Researcher: How does this 94-residue minibinder sit on its target, an Lrp/AsnC family transcriptional regulator from a Candidatus Bathyarchaeota archaeon?

Target: MAKKTRKDITSELDEIDREILSILKRNARTSLSDISIEVGLSSPSISDRIMKLEKMGLIRGYTLVMDYRKLGLGITAFVGVTLEHPQCCRGDVVKELVKIPQITEGHFTDGEEDMLVKVVTEDTASLMEILAKITSINGVNRTKTTIVLSTPIDSRSPEKTL

Starting design: GSLSAKLDGFLSVEVGFFEDGKILALSISQERDKKNQEFNRERMKIAMGFVDKALKLLRAGLSSEEFRREVEKAFEEMKKKLEELKKKYKKKAN

The two are predicted to dock like this:
């Protein structure tokens, strides 16, 4: 009833939807039967709700959280990118950046650099090659590469958004 | 404490330390220098060689005092190599 006063995606979620999301945020591999027990609804009902959340685009997909060091990808770095002409070059630079598979995230930021990208790669030699690719992109003026020394907090959902 | 090395405004390497001697920050900044692509590649290789050595030292299980001493030694070696490279390229330009 009260959730109809707002026309956004959160107004279409009831308390059961929110509980299902909370369970899946803790462990996306939680079985339908286990969710059913915790929530107090049938497994088909839970399945229907999860399908709704996926169709709405709230659940965009599922992926693995991996320890890349165990796969030989021992370097994580954040690269701040300063553009020569940030007002007119952004789209072209992004098109070139997406061609670099070791870039796992890219953001436009406020501050000294125009973009912040995350690089995950094998070693410092590979990092050098990736930085050369980034600096060769037409429109890139400067980079600042900050090496990740450790990641004590990683890949988690904000607790109070739902 | 920190260590910083800059080369002609086109490259800088920075290391920050916690009080316990562990690395707080490790970064490389570079600006595009279209005039001298080989020089750019060579100085970046030297800077990355330092980064590689610093990361290996971090993993070596040294005491904080030994770690800081070895990183500072490697940083000074990098600075010397960068200055030698700069002089080499100035001589070639003449």
């Amino acid at each position: 009833m009260a959730k109809k006063t707002r026309k956004d995606i959160t107004s279409e979620l009831d308390e059961i939807d929110r509980e299902i999301l909370s369970i899946l945020k803790r462990n996306a591999r939680t079985s339908l039967s286990d969710i059913s027990i915790e929530v107090g609804l049938s497994s088909p009902s839970i399945s229907d709700r999860i399908m709704k959340l996926e169709k709405m685009g709230l659940i965009r997909g599922y992926t693995l959280v991996m320890d890349y060091r165990k796969l030989g990808l021992g370097i994580t770095a954040f690269v701040g990118v300063t553009l020569e002409h940030p007002q007119c070059c952004r789209g072209d630079v992004v098109k070139e950046l997406v061609k670099i598979p070791q870039i796992t995230e890219g953001h436009f930021t406020d501050g000294e650099e125009d973009m912040l990208v995350k690089v995950v790669t094998e070693d410092t030699a590979s990092l050098m090659e990736i930085l050369a690719k980034i600096t060769s992109i037409n429109g890139v003026n400067r980079t600042k590469t900050t090496i990740v020394l450790s990641t004590p907090i990683d890949s988690r959902s904000p607790e109070k958004t739902l | 404490g920190s260590l910083s090395a800059k080369l002609d405004g086109f490259l800088s390497v920075e290391v920050g330390f916690f009080e316990d001697g562990k690395i707080l920050a490790l970064s490389i900044s570079q600006e595009r220098d279209k005039k001298n692509q080989e020089f750019n590649r060579e100085r970046m290789k030297i800077a990355m060689g330092f980064v590689d050595k610093a990361l290996k030292l971090l993993r070596a299980g040294l005491s904080s005092e030994e770690f800081r001493r070895e990183v500072e030694k490697a940083f000074e070696e990098m600075k010397k190599k960068l200055e030698e490279l700069k002089k080499k390229y100035k001589k070639k330009a003449n």

Modeller: All structures and binding changes here are computed, not measured. The binder's third strand pairs with a target strand: L26, I28, Q30 and loop residue R32 form backbone hydrogen bonds with target I147, T145, T143 and N141. The binder's first helix covers target T124, L127, M128 and I147. Each trial builds on the reference, the best design so far.

Researcher: True or false: S29W+Q30L+V51F weakens binding.

Modeller: True, predicted binding weakens. L30 adds contact with target L131, but the bulky W29 and F51 find no new partners, and binder K34 loses its salt bridge to target E84.

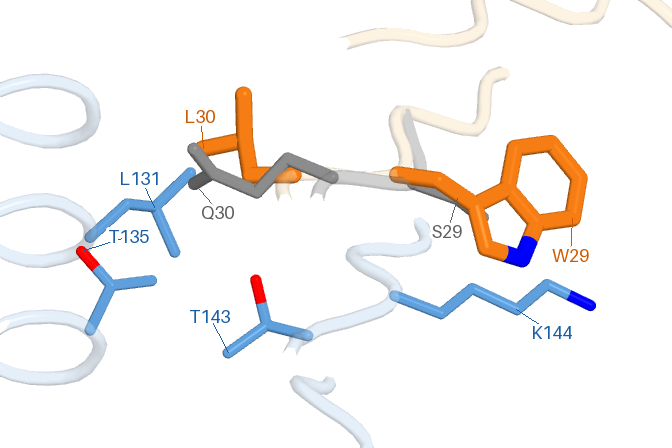
Q30L and S29W near target L131, T135 and K144, with old side chains gray, new ones orange and target residues blue. These views use one predicted model apiece and draw its polar contacts as dashes; the text follows the consensus of the predictions, so the two can differ.

Researcher: True or false: relative to the reference, K34R+M44I+D52V would favor binding.

Modeller: False; it is predicted to disfavor binding. R34 and I44 keep their partners, but valine cannot make the hydrogen bond D52 made to target T124, and binder V51 leaves target I147. Either loss may matter.

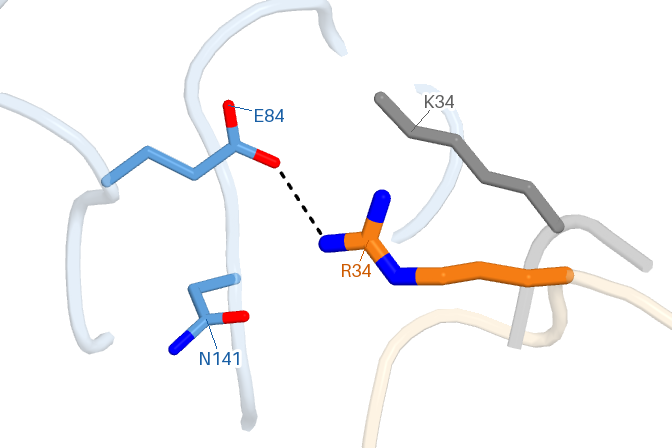
K34R near target E84 and N141.

Researcher: Does K6D+E31K+R32K improve on the reference?

Modeller: Yes, modelled binding improves, and this becomes the reference. K32 keeps arginine's hydrogen bonds, adds one to the target's V140 backbone and packs against target T135 and N141. That closer fit may outweigh placing positive K31 beside target R142. Position 6 makes no lasting contact.

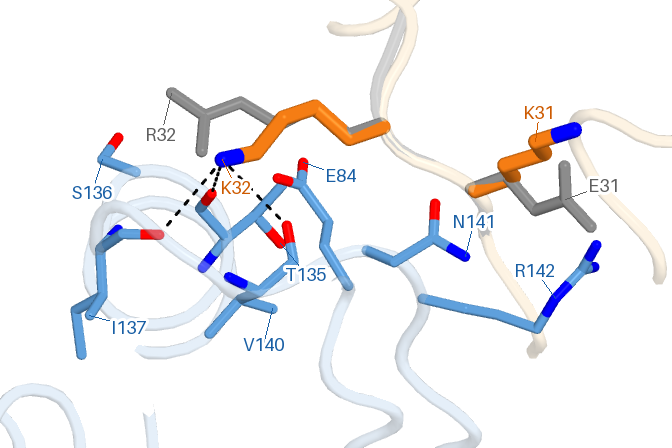
R32K and E31K near target T135, I137, V140, N141 and R142.

Researcher: How does I28N+S29A+L55F change affinity?

Modeller: It is expected to lower it. F55 reaches beyond target I147 to I75 and L149, but binder V51 shifts from target I147 to T124, perhaps crowded by the ring. The bonds to target V140 and E84 also disappear.

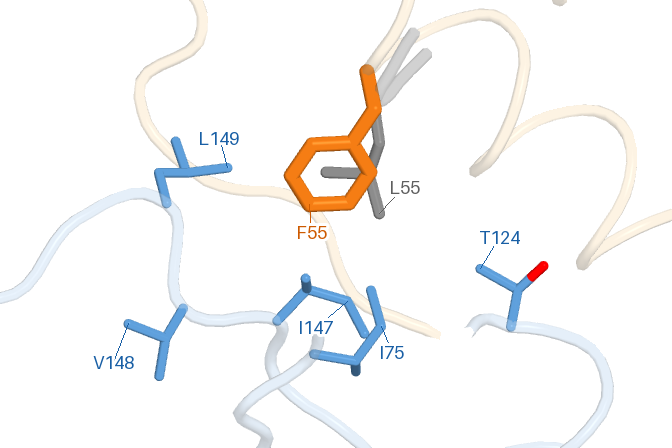
L55F near target I75, I147 and L149.

Researcher: Is G9F+Q30F+K45N bad news for binding?

Modeller: Yes, according to the prediction. F30 rests against target T135, but F9 loses glycine's light contact with target R142, and the shorter N45 only grazes target M128. New helix contacts with target E129 and A132 apparently don't compensate.

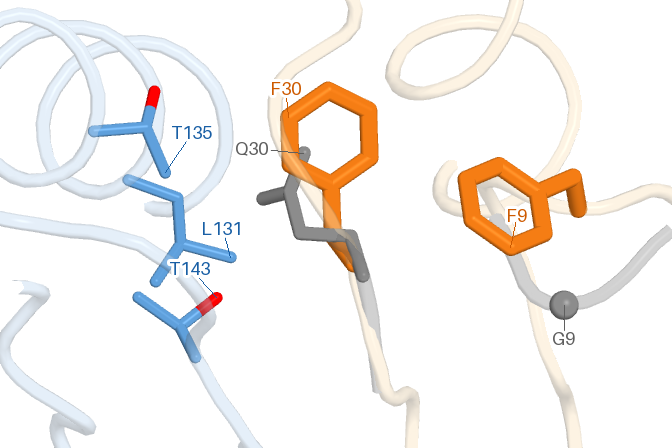
Q30F and G9F, with target L131, T135 and T143.

Researcher: True or false: S27Q+L58R+Y89H makes a weaker binder.

Modeller: False, it is predicted to bind more strongly, and all three substitutions carry forward. Q27 adds a hydrogen bond to serine's packing against target T146. Where leucine only brushed target L149, R58 packs against it and bonds to its backbone. Longer polar side chains plausibly supply the reach; H89 has no steady target contact.

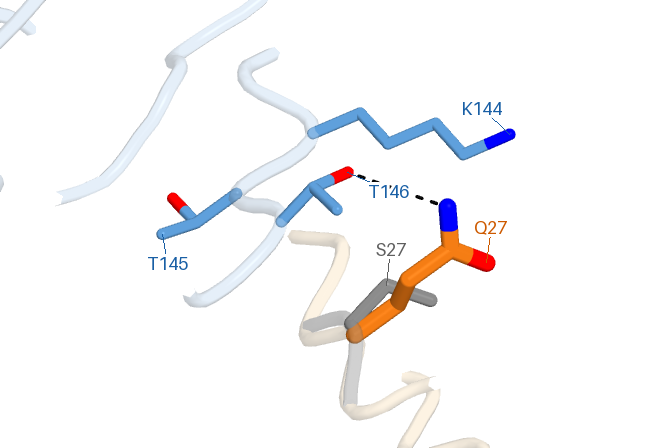
S27Q near target K144, T145 and T146.

Researcher: True or false: L26N+K34R+D52E would favor binding.

Modeller: False; computed binding falls sharply. R34 and E52 preserve their contacts. N26 keeps its backbone bond but loses leucine's packing against target I147, suggesting that nonpolar cover matters there. Binder G9, I23 and M48 also lose contacts.

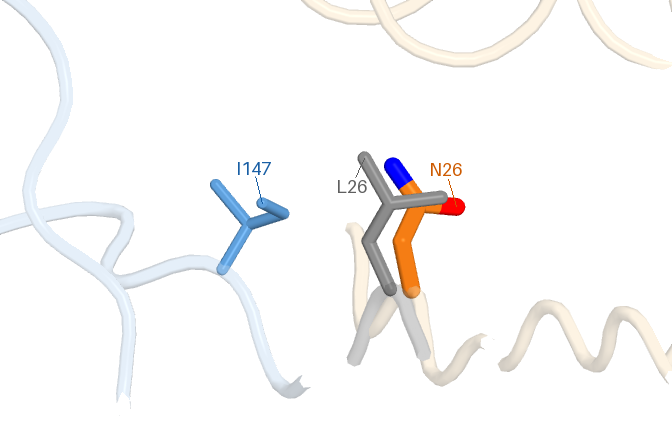
L26N beside target I147.

Researcher: Does the Q30P+K31L+R58H version bind better than the reference?

Modeller: No, predicted binding declines. Proline lacks a backbone NH, and the pairing with target T143 disappears. Binder L26 switches from target I147 to T145, suggesting a slipped strand. L31 leaves target R142, and H58 loses the bond to target L149.

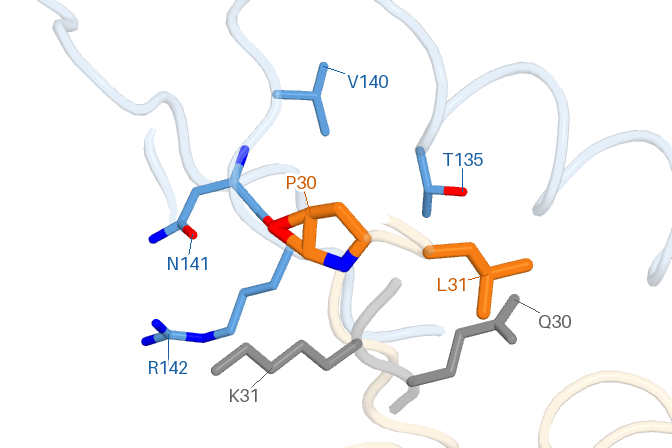
Q30P and K31L near target N141 and R142, with the old binder laid onto the new pose.

Researcher: What does I23K+A25V+Q30F do to affinity?

Modeller: It is expected to lower it greatly. Positions 23 and 25 lose touch with target L149, and binder R58 loses its hydrogen bond there, while F30 retains the strand pairing. Charged lysine probably suits that leucine less than isoleucine does.

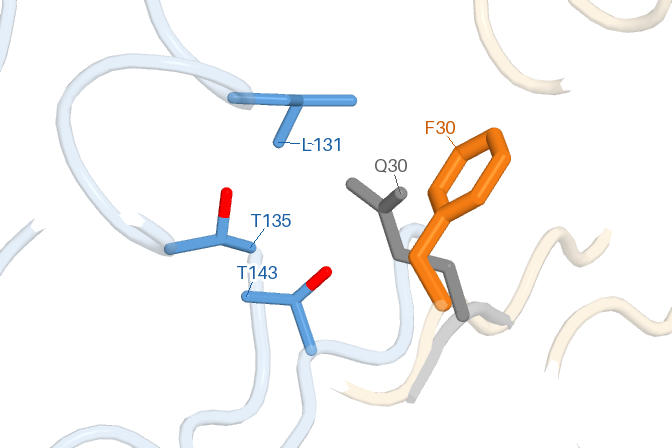
Q30F near target L131, T135 and T143.

Researcher: Is I23K+Q30L+M48S bad news?

Modeller: Yes, very bad for modelled binding. K23 again leaves target L149. S48 makes hydrogen bonds but gives up methionine's packing across target T124, L127 and M128, and binder L26 detaches from target I147. L30 touches target L131, seemingly a small return for so much lost nonpolar contact.

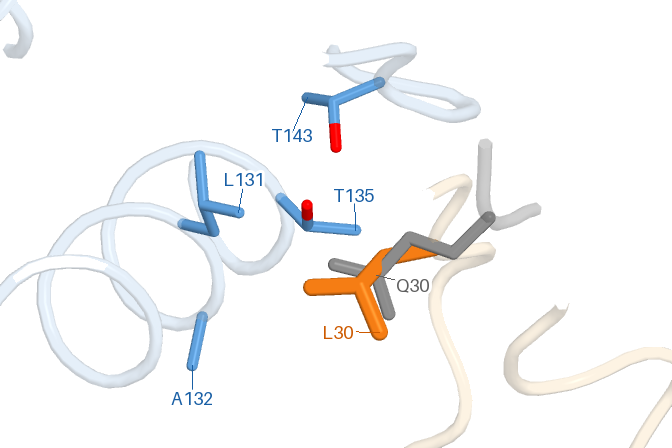
Q30L near target L131, T135 and T143.

Researcher: True or false: L24I+A25S+L55F weakens binding.

Modeller: True, as computed. Positions 24 and 25 still only skim target L149. F55 adds target I75, but binder V51 again moves from target I147 to T124, hinting that the ring disturbs the helix's fit.

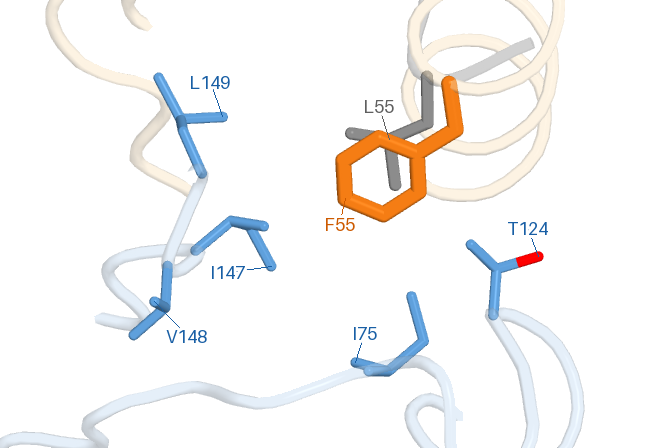
L55F near target I75, T124 and I147.

Researcher: True or false: L26K+Q27M+K31H would favor binding.

Modeller: False; predicted binding is far worse, and no reliable pose emerges, so contacts cannot explain it. Putting a charge where L26 covered target I147 and removing the amide that bonded to target T146 are possible causes.

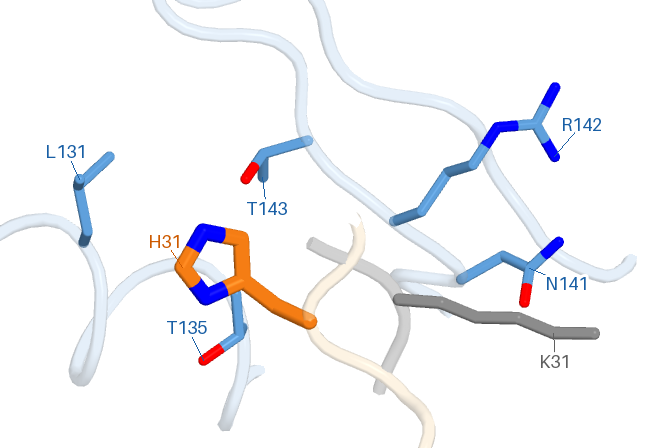
K31H, with target N141, R142 and T143.

Researcher: Compared with the reference, does S29E+N40A+F67V improve binding?

Modeller: Yes, modelled binding improves, making this the reference. Serine hardly reached the target strand, whereas E29 forms a salt bridge with target R142 and lies against target K144. A negative charge plausibly suits this positive pair, though the substitutions at 40 and 67 could act indirectly. Binder Q30 gains a hydrogen bond to target T143, while K32 loses its bond to target V140.

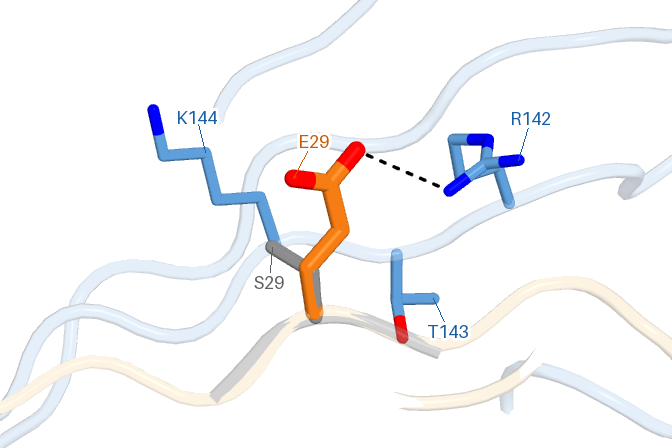
S29E near target R142, T143 and K144.

Researcher: How does Q30G+L55Y+R58Q change affinity?

Modeller: It is predicted to lower it. G30 retains the backbone pairing but loses glutamine's other contacts with target T135 and T143, and may loosen the strand. Q58 nearly lets go of target L149. Y55 gains target G74 and I75, apparently not enough.

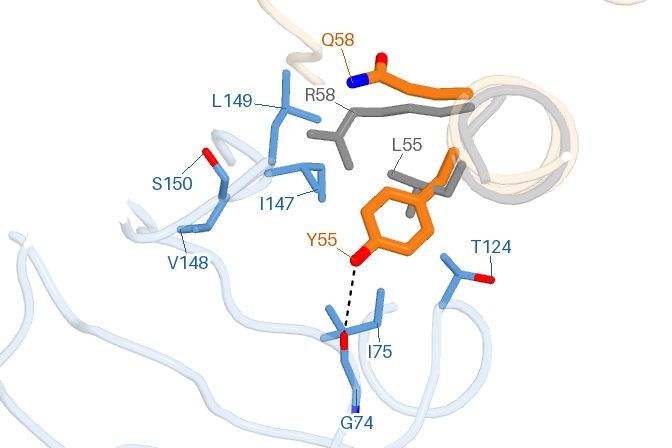
L55Y and R58Q near target G74, I75, I147 and L149.

Researcher: Is Q27N+I28Q+R58Y bad news for binding?

Modeller: Yes, in the prediction. The shorter N27 still bonds to target T146 but no longer packs against it, and Q28 keeps its backbone bond. Y58 loses the hydrogen bond to target L149, and binder K45 leaves target M128.

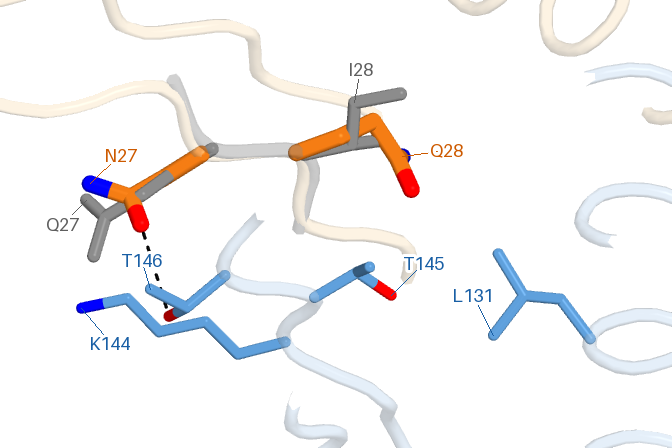
Q27N and I28Q near target T145 and T146.

Researcher: True or false: L26Y+Q27Y+K45Q makes a weaker binder.

Modeller: True, it is expected to be weaker. Y26 adds contact with target L149 and Q45 stays on target M128, but Y27 loses the hydrogen bond to target T146, a plausible cost.

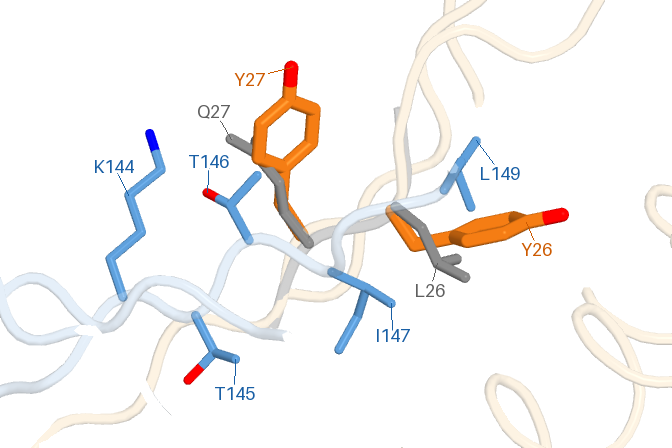
L26Y and Q27Y near target T146, I147 and L149.

Researcher: True or false: K31Y+D52E+L55M would favor binding.

Modeller: False; computed binding drops, although Y31 removes the like charge beside target R142. M55 stays on target I147, but E52 loses the hydrogen bond to target T124, and binder G9 its bond to target R142. E52 kept its bond in an earlier trial, so that loss seems to depend on context.

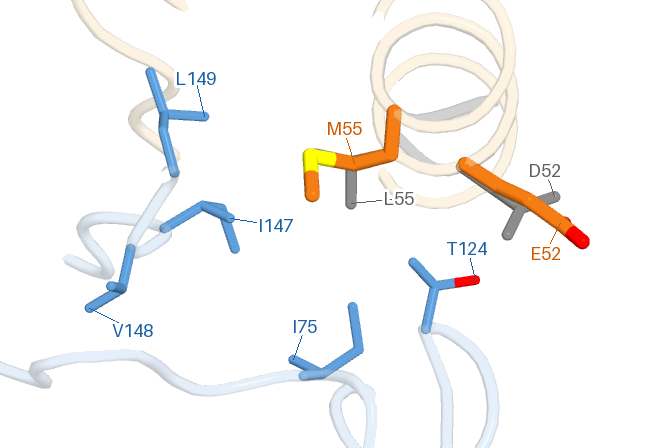
L55M and D52E near target T124 and I147.

Researcher: Does I28V+K45A+R58Y improve on the reference?

Modeller: No, predicted binding is on a par, so the reference stays. V28 keeps the pairing with target T145, and A45 still touches target M128. Y58 loses the bond to target L149, perhaps offset by binder R59 bonding to target G74. This suggests that the earlier decline with R58Y owed more to Q27N or I28Q.

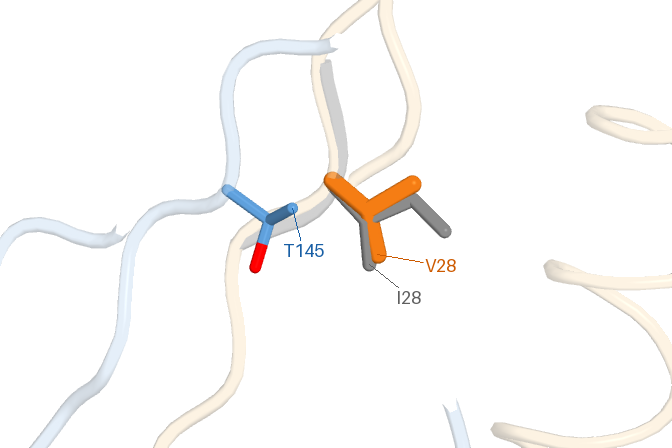
I28V beside target T145.

Researcher: Which design is best overall?

Modeller: The one carrying K6D+S27Q+S29E+E31K+R32K+N40A+L58R+F67V+Y89H. It has a confidently modelled interface and is predicted to bind far better than the start.

Final design: GSLSADLDGFLSVEVGFFEDGKILALQIEQKKDKKNQEFARERMKIAMGFVDKALKLRRAGLSSEEVRREVEKAFEEMKKKLEELKKKHKKKAN

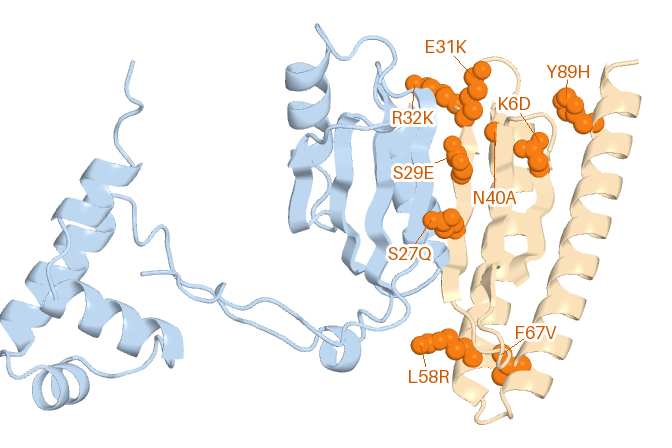
The final complex, with the target pale blue, the binder pale orange and side chains that differ from the start as orange spheres.

Researcher: What does this target want from a binder?

Modeller: Substitutions came in threes, so individual roles are inferred. The predictions favor an unbroken backbone pairing through binder positions 26, 28, 30 and 32, flanked by nonpolar packing: I23 on target L149; L26, V51 and L55 on target I147; and M48 on the target helix around M128.

They also favor polar side chains that reach specific partners: Q27 for target T146, acidic E29 for target R142, Q30 for target T143, D52 for target T124, and K32 and R58 for the target's backbone. Valine at 28, alanine at 45 and tyrosine at 58 are tolerated together.

They argue against polar or charged residues at 23, 26 and 48, aromatic rings at 55, and replacing Q30, where proline appears to disrupt the pairing. Extra contacts from a bulkier side chain are no guarantee of better predicted binding.